Engineer: We have an antibody Fv against a heavy-metal-associated domain-containing protein from Pseudomonadota.

The target sequence is: MLRMFLLLNALLALTGCDAGGPEATSQIAPQAVARTVEIELSVPGMTCPACPITVRKALEAVPGVGAVEVDFDHKTARVRYDPDRATPEQLLQATANAGYPAQPVLANRTGESP

The starting design is: VH: EVQLQQSGAELVKPGASVKLSCTASGFIIYFYYIHWVKQRPEQGLEWIGRIYQQIGELKYDPKFQGKATITADTSSNTAYLQLSSLTSEDTAVYYCARLKPISYWGQGTTLTVSS VL: DIVLTQSQKFMSTSVGDRVSVTCKASQNVGTSLAWYQQKPGQSPKALIYSASNRHSGVPDRFTGSGSGTDFTLTISNVQSEDLAEYFCQQSYSDPWTFGGGTKLEIK

In silico complex, binder last:
């Protein structure tokens, strides 16, 4: 199905010489598969309206953290992180250093007696 | 200090089963891959498989399917390797390891299968 | 399975020398290659991750290099405590595999 090859001529010739670095697609490397996991933290000390902001910022500052969702009503934080770059111990230390000691919430409880 | 403490040496007869243990201190195994590795002098290091409870992952090298069973108990912070239908080929040192983000290895458990 | 070949099974060197241990992968593994040291009677100890990154506490005389299929562990200024077997290991795909090892003897 040949259609519209002639379009290319007019637009690209002179204005298409913007030598801005295209995205770095010119260097093909094996794709590293970034993986993330999610941990839920209990943060019982979040008792004030500003507490969630402090907790989120402390967690986001840890290298390897991608996303933080804080639930003030349930006093929890869900943290998505790269397990090759961050550890639960680093997350717990970050919230403790910010004044909000936390504990991990383990998901396997019902039907899988620990 | 992060440690992986493995159970003691085992001497067992062919056809039996054995369950090796690996207890972690300094971290909670629920949040990490725990790997099992077999070492024999002529075969080198062979990856058996891994468990990661947080994401429900359990993987084996196909060579060990049906031979090895990897489990973990979060309440005791212990991973296990069960080996069934033992033969002389199962005589080896077995390691548990947390390999990422920082590598820690247990001291190894020597299993001897002898009639 | 990705096969890792360490072509020299045994190497002999002297204190102060530079030695290079090679590892060739049967497929492109990018930089998903680690190096381990195992001293006699001990469990493996990680030296290098992601082909070239030194683990904490590992002396800077240990250097990893390469990507794709060809990897090298270089030990400069070899010390007597470097008597060990050295293994490469790939984590690019399951099953994870190890090289056959290179035993380094210090004269």
């Amino acid at each position: 199905m040949l259609r519209m090859f002639l379009l290319l001529n007019a637009l690209l010739a002179l204005t298409g010489c913007d030598a801005g670095g295209p995205e770095a697609t010119s260097q093909i490397a094996p794709q590293a598969v970034a993986r993330t996991v999610e941990i839920e933290l209990s943060v019982p000390g979040m008792t004030c309206p500003a507490c969630p902001i402090t907790v989120r910022k402390a967690l986001e500052a840890v290298p390897g953290v991608g996303a933080v969702e804080v639930d003030f009503d349930h006093k929890t934080a869900r943290v998505r992180y790269d397990p090759d770059r961050a550890t639960p111990e680093q997350l717990l230390q970050a919230t403790a250093n910010a004044g909000y000691p936390a504990q991990p919430v383990l998901a396997n409880r019902t039907g899988e007696s620990p | 200090e992060v440690q992986l403490q493995q159970s003691g040496a085992e001497l067992v007869k062919p056809g039996a089963s054995v369950k090796l243990s690996c207890t972690a201190s300094g971290f909670i195994i629920y949040f990490y891959y725990i790997h099992w590795v077999k070492q024999r002098p002529e075969q080198g290091l062979e990856w058996i498989g891994r468990i990661y409870q947080q994401i429900g992952e359990l993987k084996y090298d196909p060579k060990f399917q049906g031979k090895a069973t990897i489990t973990a108990d979060t309440s005791s912070n212990t991973a296990y390797l069960q080996l069934s239908s033992l033969t002389s080929e199962d005589t080896a040192v077995y390691y548990c390891a947390r390999l990422k983000p920082i590598s820690y290895w247990g001291q190894g458990t020597t299993l001897t299968v002898s009639s | 399975d990705i096969v890792l070949t360490q072509s020299q099974k045994f190497m002999s060197t002297s204190v102060g020398d530079r030695v290079s241990v090679t590892c060739k992968a049967s497929q492109n593994v990018g930089t998903s290659l680690a190096w381990y040291q195992q001293k006699p009677g001990q469990s493996p100890k990680a030296l290098i991750y992601s082909a070239s990154n030194r683990h904490s506490g590992v002396p800077d005389r240990f250097t990893g290099s390469g990507s794709g299929t060809d990897f090298t562990l270089t030990i400069s200024n070899v010390q007597s405590e470097d008597l060990a077997e050295y293994f490469c290991q790939q984590s690019y795909s399951d099953p994870w595999t190890f090289g056959g090892g290179t035993k380094l003897e210090i004269k």

How does it sit?

Analyst: The heavy chain carries the interface, and numbering is sequential along each chain. In CDR-H1, heavy F31 nestles against target I39, P88, P104 and L106, and heavy Y30 also touches that leucine. Heavy Y32 lies on target T87 and P88 and hydrogen-bonds to E89, while heavy Y33 hydrogen-bonds to target R35.

In CDR-H2, heavy Y52, Q54 and I55 gather around V37 on a target strand, with the glutamine hydrogen-bonding to the backbone of target E38. In CDR-H3, heavy K100 forms a salt bridge with target D84, and heavy P101 rests on target loop residues D84 and T87. All structures and outcomes here are predictions, so experiments might disagree.

Engineer: Call the best design so far the template. Predict the consequence of heavy F31Y + light N28Q for target engagement.

Analyst: Probably weaker engagement. Heavy F31 occupies a hydrophobic patch in the template, while light N28 has no stable contact. The variant cannot be placed reliably, and this pair alone cannot separate the substitutions' effects.

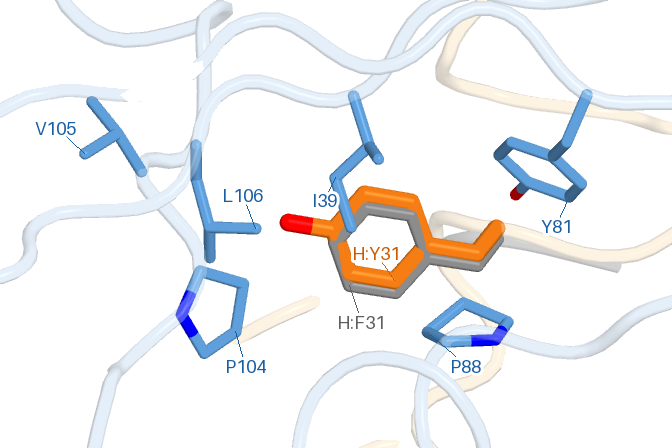
Heavy F31Y is overlaid on the template's pose, with the old side chain gray, the new one orange, and target residues including I39, P88, P104 and L106 blue. These views use one predicted model apiece and draw its polar contacts as dashes; the description keeps to bonds found in a majority of the models.

Engineer: Should I expect heavy Q54N to leave binding intact, or change it?

Analyst: Expect a change for the worse. Glutamine reaches target V37 and the E38 backbone. Asparagine keeps the amide but is a carbon shorter, so it may fall short, though the variant's pose is too uncertain to tell.

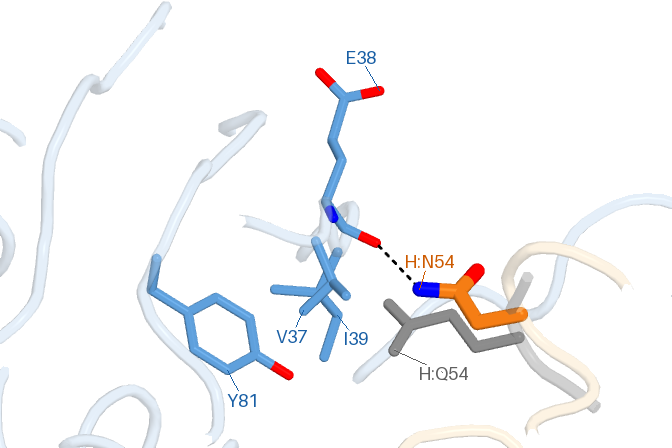
Heavy Q54N is shown with target V37, E38, I39 and Y81.

Engineer: Tag heavy F31Y on its own as better, worse or a tie.

Analyst: Worse, by prediction, even without the light-chain substitution. No dependable pose emerges. My inference is that the added hydroxyl is awkward to bury among target I39, P88, P104 and L106, whose side chains cannot hydrogen-bond to it.

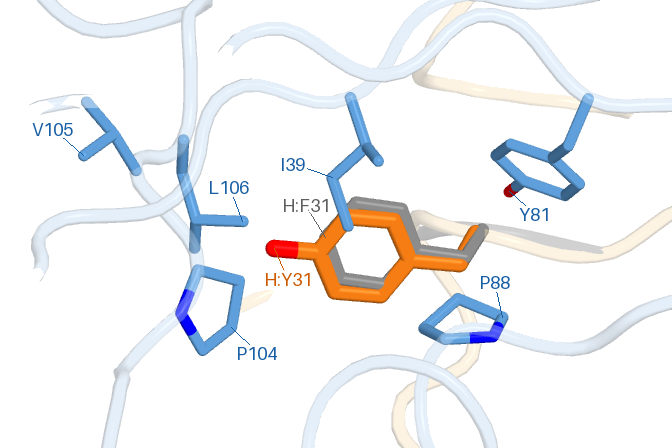
Heavy F31Y is overlaid on the template's pose near target I39, P88, P104 and L106.

Engineer: We are deciding what to keep. Should heavy Y52F + light T31N bind worse than the template?

Analyst: No, it is predicted to bind better, and becomes the template. Without its hydroxyl, heavy residue 52 keeps target V37 and adds P83, a nonpolar pair that plausibly suits phenylalanine. Light residue 31 has no lasting contact either way. Elsewhere, heavy Y32 gains packing against target E89, heavy P101 against target R85, and light Y92 against target P30. Neither substitution can take sole credit.

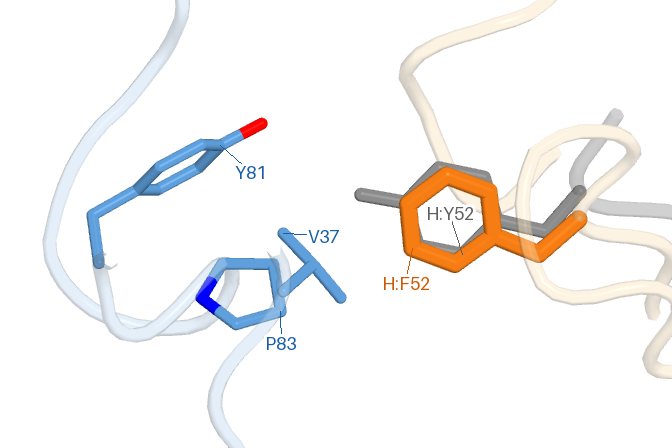
Heavy Y52F is shown with target V37, Y81 and P83.

Engineer: If we swap in heavy P101I, does the binder hold on any differently?

Analyst: Yes, its predicted hold weakens. Proline lies along target D84, R85 and T87, whereas the isoleucine variant has no clear placement. Proline's ring restricts the backbone, which may help shape CDR-H3 in this template.

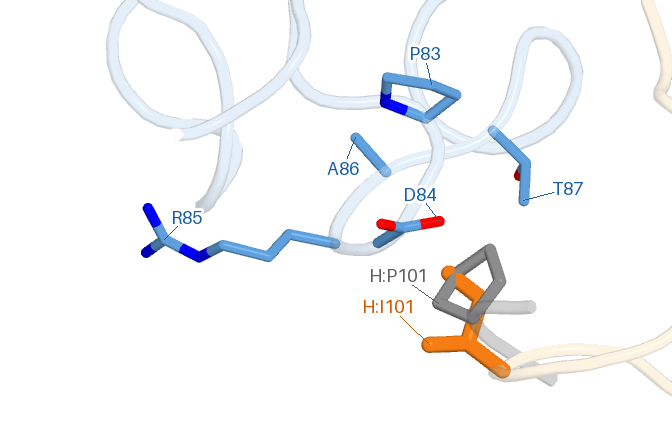
Heavy P101I is shown beside target P83 through T87.

Engineer: Does heavy F31E bind less or more avidly than the template?

Analyst: Less avidly, as modelled. The binder takes a different pose, with glutamate hydrogen-bonding to target N97 in place of the ring's contacts with target I39, P88, P104 and L106. As with tyrosine, a polar group seems unwelcome on that patch.

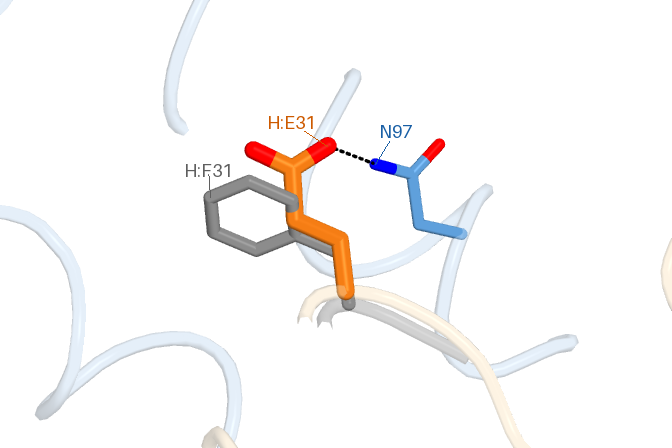
Heavy F31E is shown with target N97, the old binder overlaid on the new pose.

Engineer: What does light S32E do to target engagement?

Analyst: It is predicted to strengthen it, so it joins the template. Neither serine nor glutamate touches the target consistently. Heavy Y33 gains contact with target P83, the salt bridge from heavy K100 to target D84 seen at the start reappears, and heavy F31 loses target P88. The effect may be indirect, as the contacts give no clear cause.

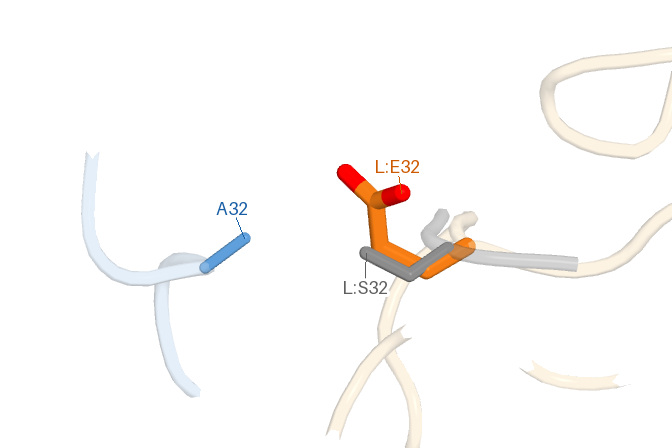
Light S32E is shown with target A32.

Engineer: Would heavy L99D leave binding intact, or change it?

Analyst: Change it, and much for the worse in the prediction. The leucine has no regular target partner, and the variant has no trustworthy pose, so contacts do not explain this. The new charge might disturb CDR-H3 in this particular sequence.

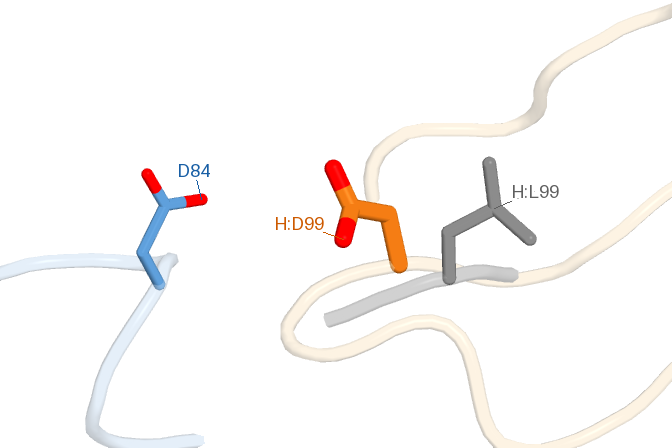
Heavy L99D is overlaid on the template's pose near target D84.

Engineer: Is heavy Y32S + heavy E57D + light H55Y better, worse or a tie?

Analyst: Roughly a predicted tie, so the template stays. Serine gives up the tyrosine's packing on target T87, P88 and E89 and its hydrogen bond. Shortening heavy E57 reduces its salt bridge with target R35 to a glancing touch, and light residue 55 remains without a stable partner. The pose shifts, bringing heavy F31 onto target P88 and heavy P101 onto target A86, which may offset the losses.

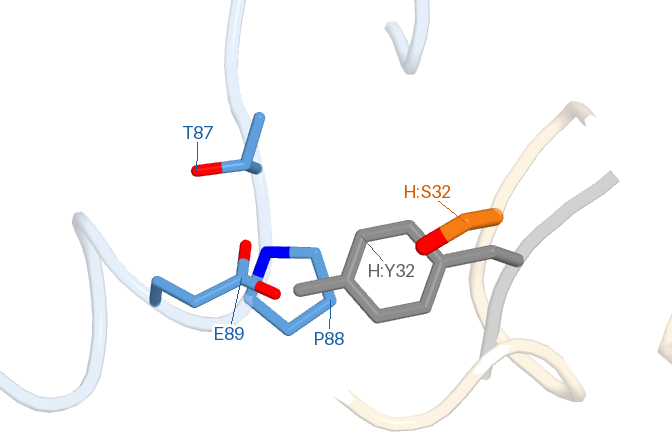
Heavy Y32S is shown with target T87, P88 and E89.

Engineer: Should heavy I55T + light N28D bind worse than the template?

Analyst: Yes, it is computed to bind far worse. Threonine still meets target V37, though with less nonpolar surface than isoleucine, and light residue 28 loses its contact with target A29. In the shifted pose, heavy F31 gains target P88, but heavy R98 loses its salt bridge to target E89. Either substitution, or both, could be responsible.

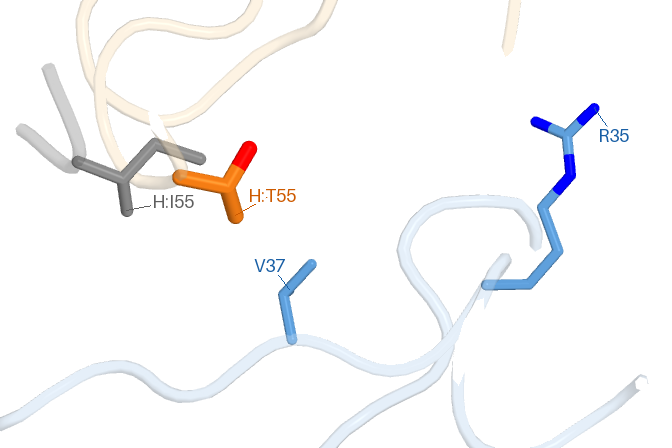
Heavy I55T is shown with target R35 and V37.

Engineer: If we put heavy P101I into the template now carrying light S32E, does its hold differ?

Analyst: Yes, the modelled hold is far weaker. Isoleucine keeps target D84, R85 and T87 and even adds A86, so lost contacts are not the explanation. Loop shape may again matter here, and touching more residues need not mean fitting better.

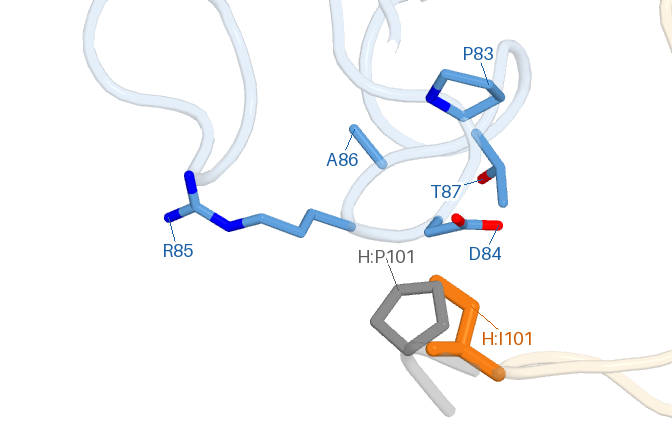
Heavy P101I is shown with target P83, D84, R85, A86 and T87.

Engineer: Does heavy Q54K bind more avidly or less?

Analyst: Less avidly, the prediction says. Lysine preserves the hydrogen bond to the target E38 backbone, but heavy K100 loses its salt bridge with target D84. Reaching that backbone seems insufficient, and with asparagine also worse, glutamine's length and neutrality may both count.

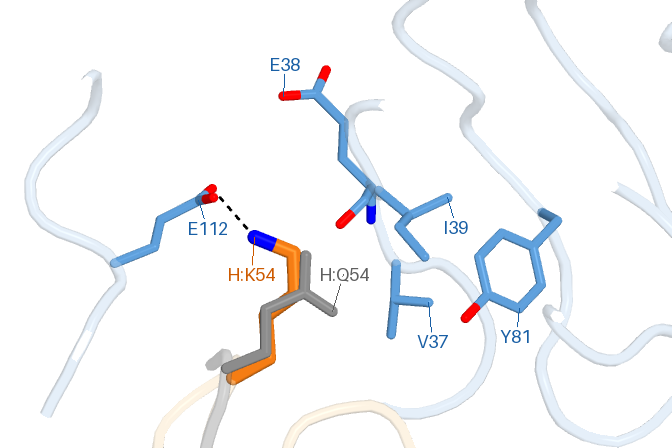
Heavy Q54K is shown with target V37, E38, I39, Y81 and E112.

Engineer: Predict how heavy Y32W affects engagement.

Analyst: Expect much weaker engagement. Tyrosine fits along target T87, P88 and E89 and hydrogen-bonds to the glutamate, while the tryptophan variant finds no convincing pose. Since serine is tolerated here alongside other substitutions, excess bulk is a likelier cause than the missing hydroxyl.

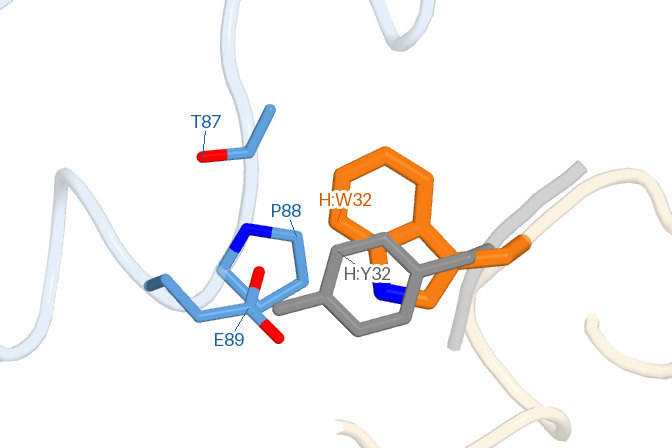
Heavy Y32W is shown with target T87, P88 and E89.

Engineer: Should I expect heavy Y30W+L99D+P101I to leave binding intact, or change it?

Analyst: Expect a change for the better, and all three enter the template. Tryptophan keeps target L106 but loses A107. Heavy D99 now touches target T87, despite lying near the like-charged target E89, and heavy I101 gives up proline's contacts with the target loop. As the pose shifts, heavy I28 gains target L106 and heavy Q54 gains target V37, while heavy Y32 loses its hydrogen bond to target E89.

Heavy L99D and P101I each fare far worse alone on the same template, so their effects depend on context, perhaps through the shifted pose. Heavy Y30W is not isolated and cannot be given the credit.

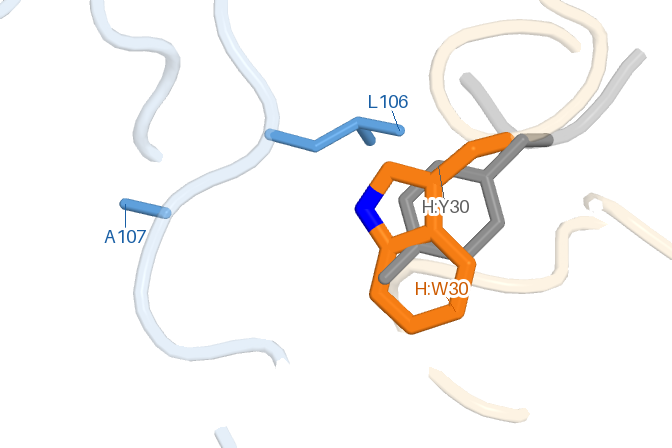
Heavy Y30W is shown with target L106 and A107.

Engineer: Tag light W96Y as better, worse or a tie.

Analyst: Better, as computed, and it is carried forward. Neither ring makes lasting target contact, but the smaller one may alter how the heavy and light chains fit together. Heavy I28 picks up target P104, heavy F31 trades that residue for target P88, and heavy Y32 hydrogen-bonds to the target E89 backbone. Meanwhile, heavy Y33 leaves target P83 and heavy I55 leaves target V37.

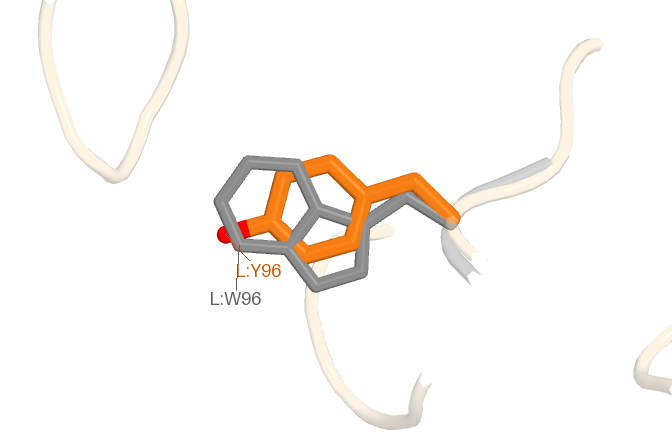
Light W96Y is shown with the old binder overlaid on the new pose and no target residue close enough to draw.

Engineer: Which design is best overall?

Analyst: The one carrying heavy Y30W+Y52F+L99D+P101I and light T31N+S32E+W96Y. It is predicted to bind far better than the start, with a confidently modelled interface.

Its sequence is: VH: EVQLQQSGAELVKPGASVKLSCTASGFIIWFYYIHWVKQRPEQGLEWIGRIFQQIGELKYDPKFQGKATITADTSSNTAYLQLSSLTSEDTAVYYCARDKIISYWGQGTTLTVSS VL: DIVLTQSQKFMSTSVGDRVSVTCKASQNVGNELAWYQQKPGQSPKALIYSASNRHSGVPDRFTGSGSGTDFTLTISNVQSEDLAEYFCQQSYSDPYTFGGGTKLEIK

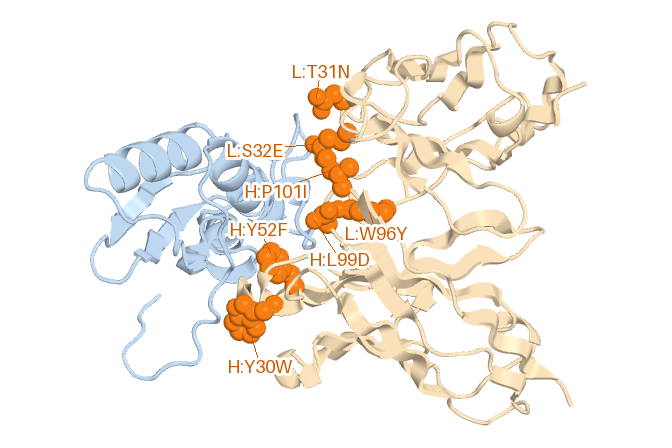
The final complex shows the target in pale blue, the binder in pale orange, and side chains differing from the start as orange spheres.

Engineer: What does this target want from a binder?

Analyst: The predictions favor nonpolar cover for target I39, P88, P104 and L106, supplied by heavy I28, W30 and F31, with heavy framework T74 also against the leucine. Phenylalanine at heavy 31 beats both polar replacements, and heavy F52 covers target P83.

Around that, they favor well-placed polar partners: heavy Q54 for the target E38 backbone, heavy K100 and Y33 for target D84, and heavy R98, Y104 and Y32 for target E89, the last through its backbone. Like charges remain close, heavy D99 to target E89 and heavy K100 to target R35, and are apparently tolerated.

They argue against polarity at heavy 31, a shorter or positively charged side chain at heavy 54, tryptophan at heavy 32, and heavy I55T + light N28D. Heavy L99D and P101I are disfavored singly, yet belong to a favored combination. Positions without direct contact matter too, with glutamate preferred at light 32 and tyrosine at light 96.